# Editing a minibinder against a UPF0102 protein

Our target was the UPF0102 protein SAMN02745775_1094, from Acetobacteraceae.

Target sequence: MRDPVMRRASEGRGRHAESQASAALAAEGFCEVARRVRTGVGEIDLVVERDGLLVFVEVKARATLGEAAVALGPRQQARLLAAGEAWMAANPGHGAQGVRFDLLLVDQAGRVRRIADVIRAW

Starting minibinder: DEKREEILKKLKKIAKKNGFKIIEKNLEKISEKVSIRRIEFFIYLMYRKAEEKLKKGKSKEDEKVLKELEKLRKKIR

Predicted complex (target, then binder):
Amino acid sequence: MRDPVMRRASEGRGRHAESQASAALAAEGFCEVARRVRTGVGEIDLVVERDGLLVFVEVKARATLGEAAVALGPRQQARLLAAGEAWMAANPGHGAQGVRFDLLLVDQAGRVRRIADVIRAW
Amino acid sequence: DEKREEILKKLKKIAKKNGFKIIEKNLEKISEKVSIRRIEFFIYLMYRKAEEKLKKGKSKEDEKVLKELEKLRKKIR
């Protein structure tokens, strides 16, 4: 049985992690284009872009950054890829210099670890 | 460059012929100044869709699509 207070705290941590991830990406020169995007085929946590490089971001909140060598599973990869494709079709004019899918891990202290290019093209 | 345009035209034809409608829309709206990396992403997307079709109903046409996409990938590099 889920505790409603625990559920709300978990959702708040997720939104906090997304803001922390976006801030870390902004420090690297990325502009946030969208967040918490719902498509007909899946949700995207963040969409950012730098110099025509469009990046679809999955954000995961963690207690620490050192524990998770986290790969996206095949189903999660497929859903994120399909959602990114749908987003690009609805939002032309992005990604002329490339498209990438990143995983950002955020700990409770707000530290961010970026795992770039988690859905590798070949 | 003219090589990129040639490859993009071929990708558009493949997408249309094989019913990859979302990719087709993306290809029609992308800037003519797309990078090699962007084109490789289109090839990758179409390759995965063709593989999925092949799993559902093994088809000589789908195998030809995969081979054509591999050729285009090598050509753009």
């Amino acid at each position: 049985m889920r505790d409603p207070v625990m559920r709300r705290a978990s959702e708040g941590r997720g939104r906090h992690a997304e803001s922390q991830a976006s801030a870390a990406l902004a420090a690297e020169g990325f502009c946030e284009v969208a967040r918490r995007v719902r498509t007909g085929v899946g949700e995207i946590d963040l969409v950012v872009e730098r110099d025509g490089l469009l990046v679809f971001v999955e954000v995961k909140a963690r207690a620490t950054l050192g524990e998770a060598a986290v790969a996206l599973g095949p189903r999660q990869q497929a859903r994120l890829l399909a959602a990114g494709e749908a987003w690009m079709a609805a939002n032309p004019g992005h990604g002329a210099q490339g498209v990438r899918f990143d995983l950002l891990l955020v700990d409770q202290a707000g530290r961010v670890r970026r795992i770039a290019d988690v859905i590798r093209a070949w | 460059d003219e090589k990129r345009e040639e490859i993009l035209k071929k990708l558009k034809k493949i997408a249309k012929k094989n019913g990859f409608k979302i990719i087709e829309k993306n290809l029609e709206k992308i800037s003519e100044k797309v990078s090699i990396r962007r084109i490789e992403f289109f090839i990758y997307l179409m390759y995965r869709k063709a593989e999925e079709k092949l799993k559902k109903g093994k088809s000589k046409e789908d195998e030809k699509v995969l081979k054509e996409l591999e050729k285009l990938r090598k050509k753009i590099r």

Every structure and every effect on binding here was predicted by computer, and none was measured.

## 1. Binder positions 23 and 47

We began with Ile23Phe and Tyr47Arg, which ranked lower than the starting design. In binder helix 2, Ile23 had made a backbone hydrogen bond to target Glu85, which phenylalanine only grazed. In helix 3, Tyr47 had rested against target Trp122, while arginine found no steady partner. Either loss could have mattered.

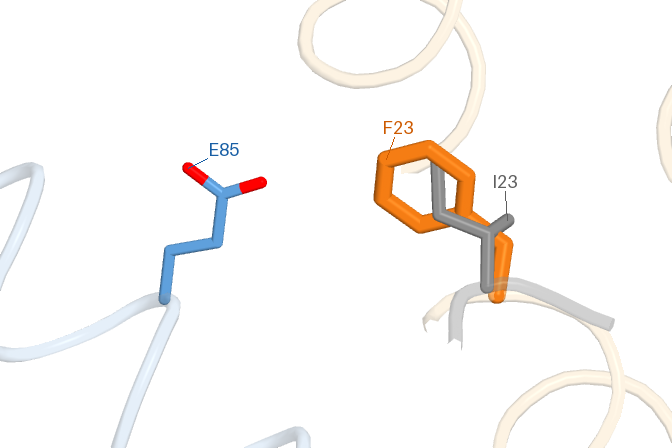
Ile23Phe near target Glu85, with the old binder laid onto the new pose, the old side chain gray, the new one orange and target residues blue. The close-ups each come from a single predicted structure, whose polar contacts are dashed; a bond that most other predictions lack is treated as absent in the text.

## 2. Binder positions 22, 34, 37 and 47

Ile22Arg, Val34Tyr, Arg37Trp and Tyr47Ile together ranked lower. Arg22 extended its position's reach from target Glu85 to Ala86, and Tyr34, in the binder's loop, hydrogen-bonded to the backbone of target Pro92. But Trp37 gave up target Gly98, and both Ile47 and the unedited Ile43 lost target Trp122. Those losses may have outweighed the gains.

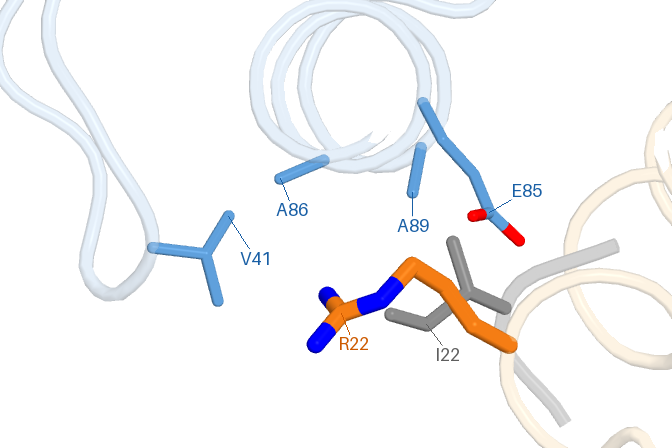
Ile22Arg with target Val41, Glu85, Ala86 and Ala89.

## 3. Binder positions 37 and 41

With Arg37Ile and Phe41Leu, the design ranked far lower, and no reliable pose emerged. Consider what Phe41 had been doing: from binder helix 3, it touched target Leu81, Met88, Val99 and Phe101, a hydrophobic patch spanning helix and strand. Leucine may have been too small to fill it, although position 37 changed too.

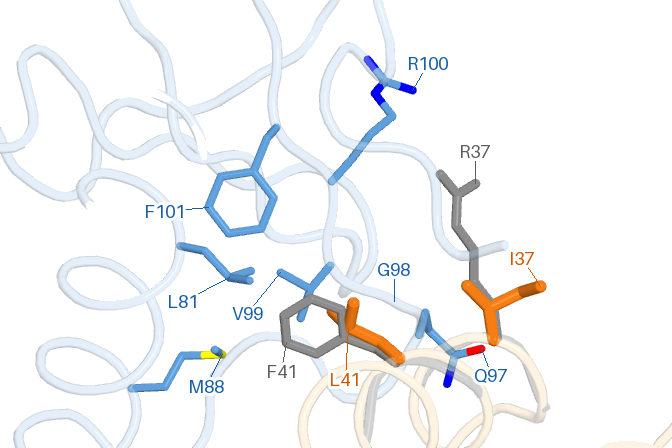
Arg37Ile and Phe41Leu laid onto the earlier pose, with target Leu81, Met88 and Gln97 through Phe101.

## 4. Binder positions 29, 35, 41 and 44

The next step combined Lys29Met, Ser35Ala, Phe41Ile and Tyr44Gln, and ranked far lower. The complex could not be placed with confidence. These edits removed the Phe41 ring, the Tyr44 ring beside target Leu81 and Ile119, and the Ser35 hydroxyl beside target Gln97, so we could not single out a cause.

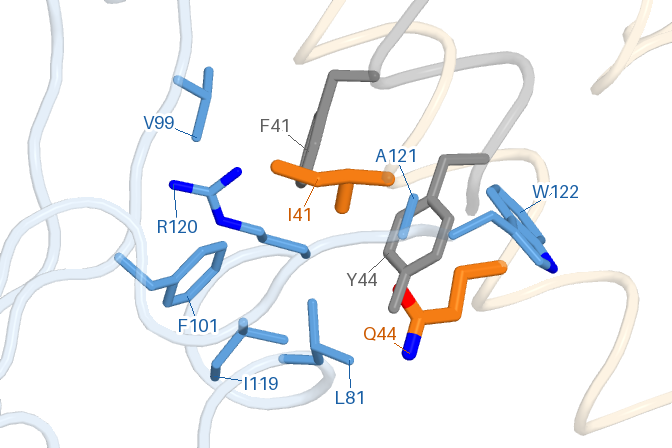
Tyr44Gln and Phe41Ile with target Leu81, Val99, Phe101 and Ile119 through Trp122.

## 5. Binder positions 37 and 43

Arg37Lys with Ile43Met ranked about level with the incumbent, still our starting design. Arg37 had lain against target Gly98, near the like charge of target Arg100; lysine only brushed Gln97 and Gly98. Met43 kept isoleucine's contact with target Trp122. Both edits preserved the side chain's general character, perhaps explaining the tolerance.

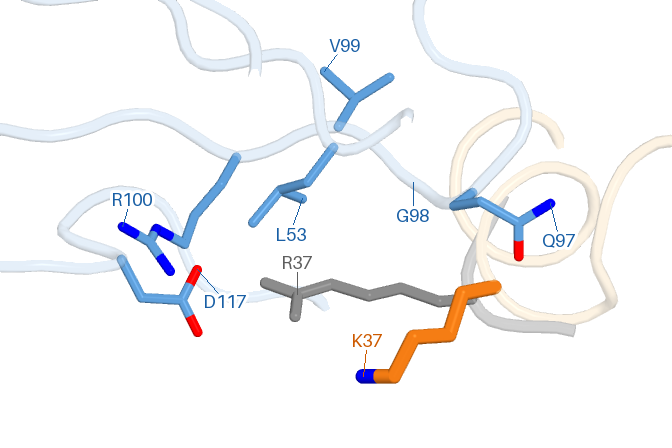
Arg37Lys with target Leu53, Gln97 through Arg100, and Asp117.

## 6. Binder positions 22, 31, 38 and 44

Ile22Thr, Ser31Asp, Arg38Met and Tyr44Phe ranked higher, and all were carried forward. Arg38, in binder helix 3, had hydrogen-bonded to the backbone of target Gly95. Methionine instead nestled against target Met88, Gly95 and Val99, a largely nonpolar surface that plausibly suited an uncharged chain.

Phe44 kept target Leu81, Ile119 and Ala121 while exchanging Trp122 for Arg120. Thr22 stayed against target Glu85, and Asp31 had no steady contact. The credit belonged to the set.

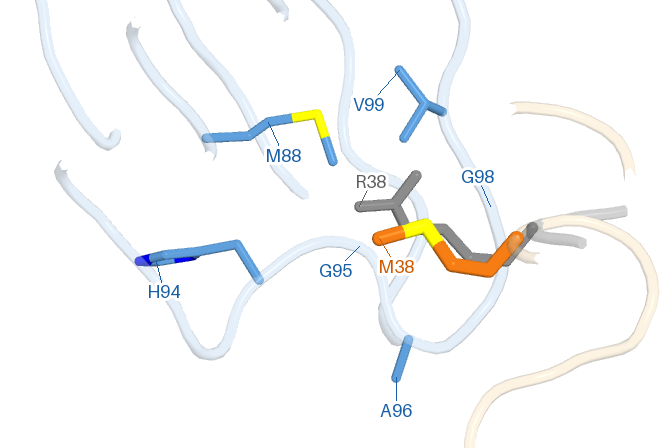
Arg38Met with target Met88 and His94 through Val99.

## 7. Binder positions 22, 41, 43 and 44

The new incumbent received Thr22Ser, Phe41Trp, Ile43Leu and Phe44Leu, and the result ranked far lower. Notice that Trp41 actually touched more of the target, adding Gly84 and Glu85, while Ser22 hydrogen-bonded to Glu85. But Leu44 lost target Ile119, and binder Ile23 and Asn26 lost their hydrogen bonds to Glu85. The bulkier ring may have crowded helix 2, or leucine may have underfilled position 44.

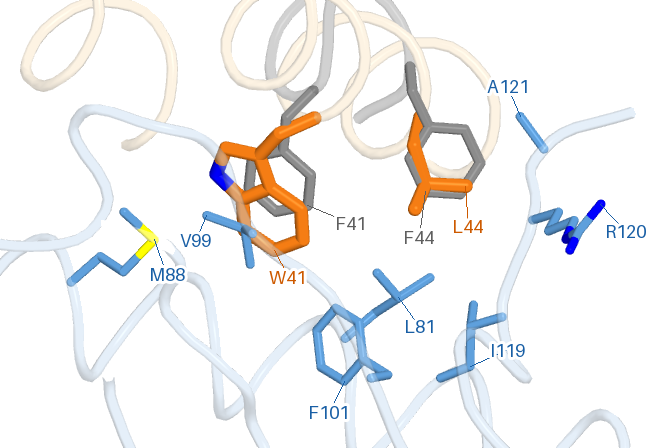
Phe41Trp and Phe44Leu with target Leu81, Met88, Val99, Phe101 and Ile119 through Ala121.

## 8. Binder positions 12 and 29

A higher rank followed Lys12Arg and Lys29Phe, which both joined the incumbent. Position 12, in binder helix 1, had no steady target contact either way. In helix 2, Phe29 gave up lysine's hydrogen bond to the backbone of target Ala89 but stayed against Pro92. Aromatic rings stack well on proline, making this the likelier contributor, though it was never tested alone.

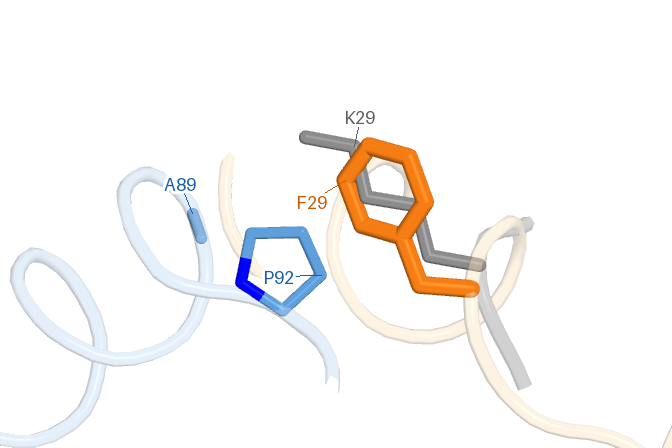
Lys29Phe with target Ala89 and Pro92.

## 9. Binder positions 25, 29, 45 and 73

Lys25Phe, Phe29Thr, Leu45Arg and Arg73Leu ranked far lower. Arg45 formed a salt bridge with target Glu85, attractive on paper, and Phe25 and Leu73 kept their respective partners, target Ala89 and Trp122. Yet the pose shifted, Thr29 scarcely reached target Pro92, and binder helix 2 lost hydrogen bonds to Glu85. The new charge pair apparently could not compensate.

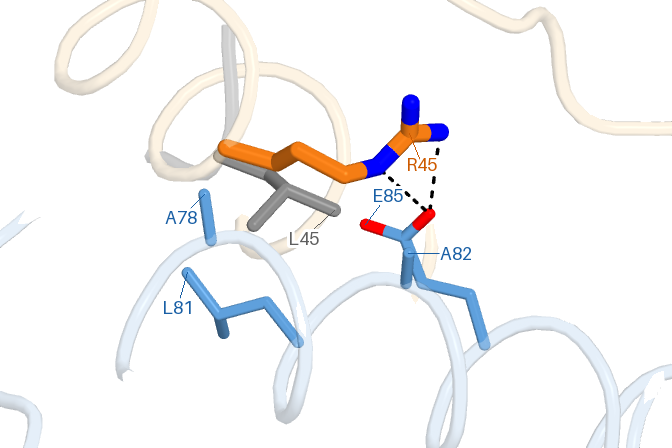
Leu45Arg with target Ala78, Leu81, Ala82 and Glu85, the old binder laid onto the new pose.

## 10. Binder positions 26 and 42

Asn26Val and Phe42Met ranked higher and became the incumbent. In binder helix 2, Asn26 had hydrogen-bonded to the backbone of target Glu85 and Ala89. Valine surrendered those bonds but kept the packing against target Met88 and Ala89, nonpolar neighbors that may favor a small hydrophobe. Met42 lost phenylalanine's contact with Met88, as did binder Met38, while binder Val34 settled against target Ala96. The contacts only partly explained the gain.

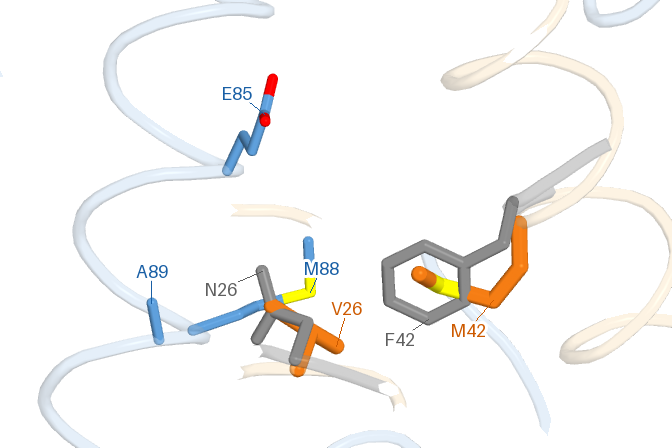
Asn26Val and Phe42Met with target Glu85, Met88 and Ala89.

## 11. Binder positions 26, 37, 44 and 47

Next came Val26Thr, Arg37Glu, Phe44Pro and Tyr47Lys, ranking far lower. The prediction gave no trustworthy pose. Proline was a natural suspect, since it disrupts helices and replaced a ring lying on target Leu81, Ile119 and Ala121. Any benefit from placing Glu37 near target Arg100 was impossible to judge.

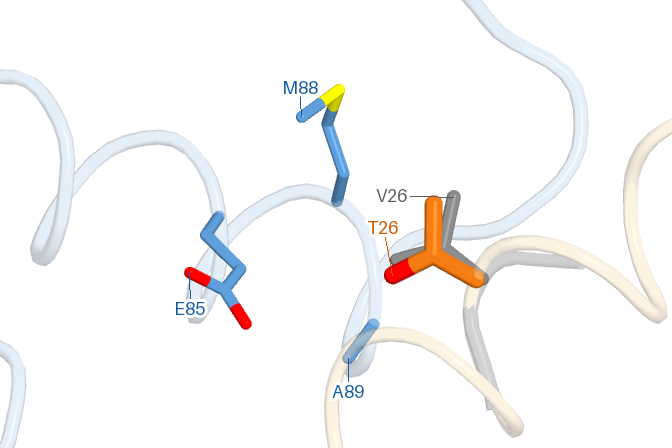
Val26Thr laid onto the earlier pose, with target Glu85, Met88 and Ala89.

## 12. Binder positions 41 and 69

Phe41Ile paired with Leu69Phe also ranked far lower, leaving the binder's placement uncertain. Leu69, in binder helix 4, had hardly met target Trp122, whereas Phe41 had covered the hydrophobic patch. That pointed toward position 41, where every replacement so far had accompanied a large drop, though always alongside other edits.

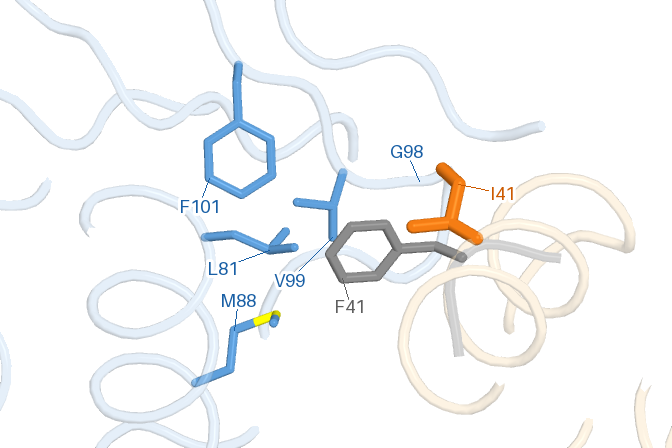
Phe41Ile laid onto the earlier pose, with target Leu81, Met88, Gly98, Val99 and Phe101.

## 13. Binder positions 40 and 74

Glu40Asp and Lys74Glu left the rank essentially unchanged, so the incumbent stayed. Neither original residue had a steady target contact. Asp40 gained a hydrogen bond to target Trp122, and binder Arg73 gained one to that residue's backbone. Such bonds may merely replace bonds to water.

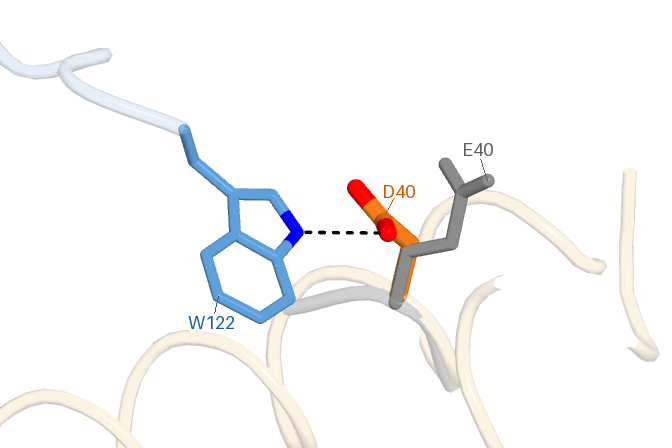
Glu40Asp with target Trp122.

## 14. Binder positions 2 and 75

For Glu2Lys and Lys75Arg, the rank was about the same, and neither was kept. These positions, in binder helices 1 and 4, made no lasting contact with the target before or after, which probably explained why even a charge reversal mattered so little.

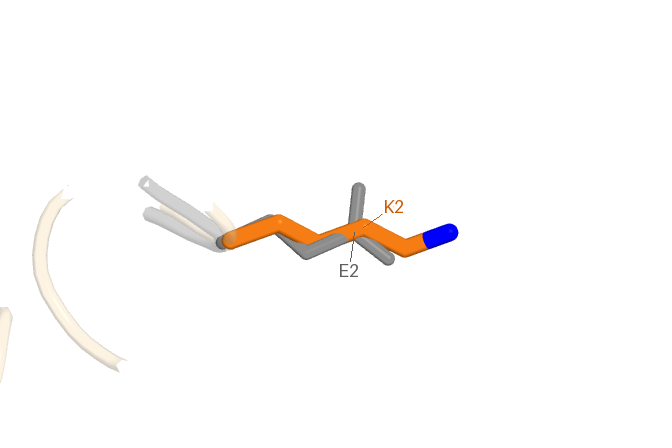
Glu2Lys, with no target residue close enough to draw.

## 15. Binder positions 35 and 45

Ser35Ala and Leu45Lys ranked far below the incumbent, without a dependable pose. Ser35 had tied the binder's loop to the backbone of target Ala96 and Gln97, and alanine lacks its hydroxyl. Leu45 had lain against target Leu81 and Glu85, and lysine brought a charge to that partly hydrophobic spot. Either edit could have been responsible.

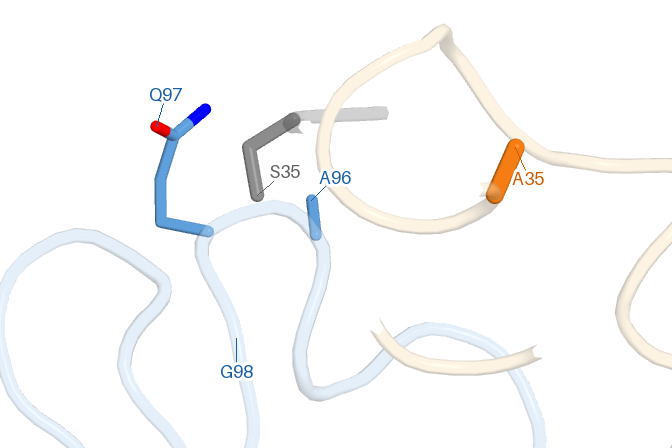
Ser35Ala laid onto the earlier pose, with target Ala96, Gln97 and Gly98.

## 16. Binder positions 23 and 53

Ile23Ala with Lys53Arg ranked alongside the incumbent and was not adopted. Ile23 had leaned on target Glu85, while alanine made a backbone hydrogen bond to it, suggesting that a large side chain was unnecessary here. Binder position 53 had no steady target contact in either form.

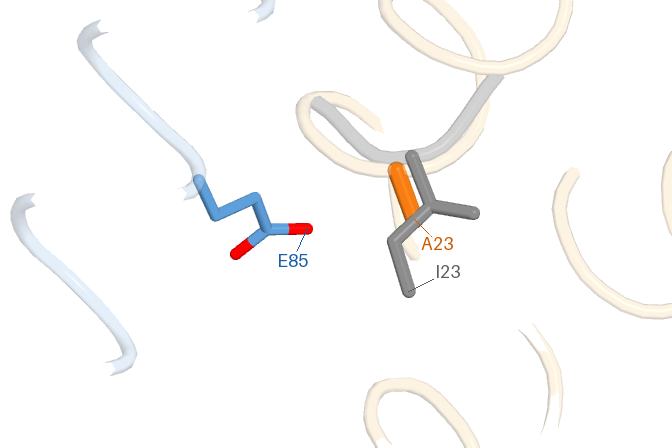
Ile23Ala with target Glu85.

## What this target wants

The best design came from step 10, incorporating the edits of steps 6 and 8. It ranked far higher than the start, with a confidently predicted interface.

Final minibinder: DEKREEILKKLRKIAKKNGFKTIEKVLEFIDEKVSIRMIEFMIFLMYRKAEEKLKKGKSKEDEKVLKELEKLRKKIR

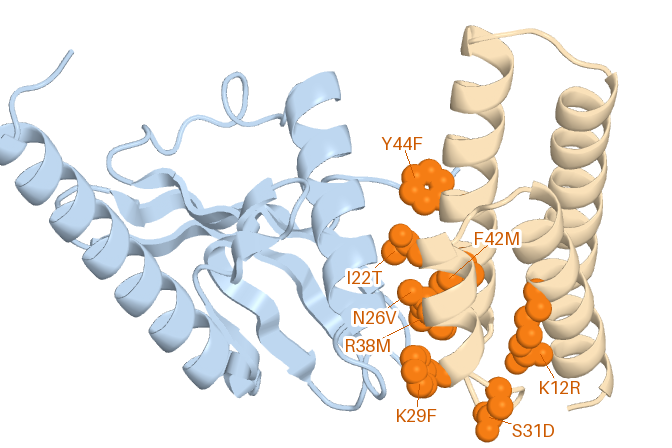
The final complex, with the target pale blue, the binder pale orange and side chains that differ from the start as orange spheres.

So what did the predictions favor? At the center, they favored phenylalanine at binder position 41, against target Leu81, Met88, Val99 and Phe101. Around it sat an aromatic ring at 44 for target Ile119 and Ala121, leucine at 45 for Leu81, and methionine at 38 for Val99.

Along binder helix 2, they favored a small hydrophobe at 26 against target Met88 and Ala89, and a ring at 29 against Pro92. Target Trp122 was flanked by binder Tyr47 and a nonpolar chain at 43. The best design also kept polar links, from binder Ser35 to the backbone of target Ala96 and Gln97, and from binder Lys49 to target Glu85.

Since edits always came in groups, these preferences remained inferences. The predictions argued against resizing binder Phe41, removing the rings at 44 or 47, dropping the Ser35 hydroxyl, or putting a positive charge at 45. Extra hydrogen bonds or salt bridges did not reliably improve predicted binding.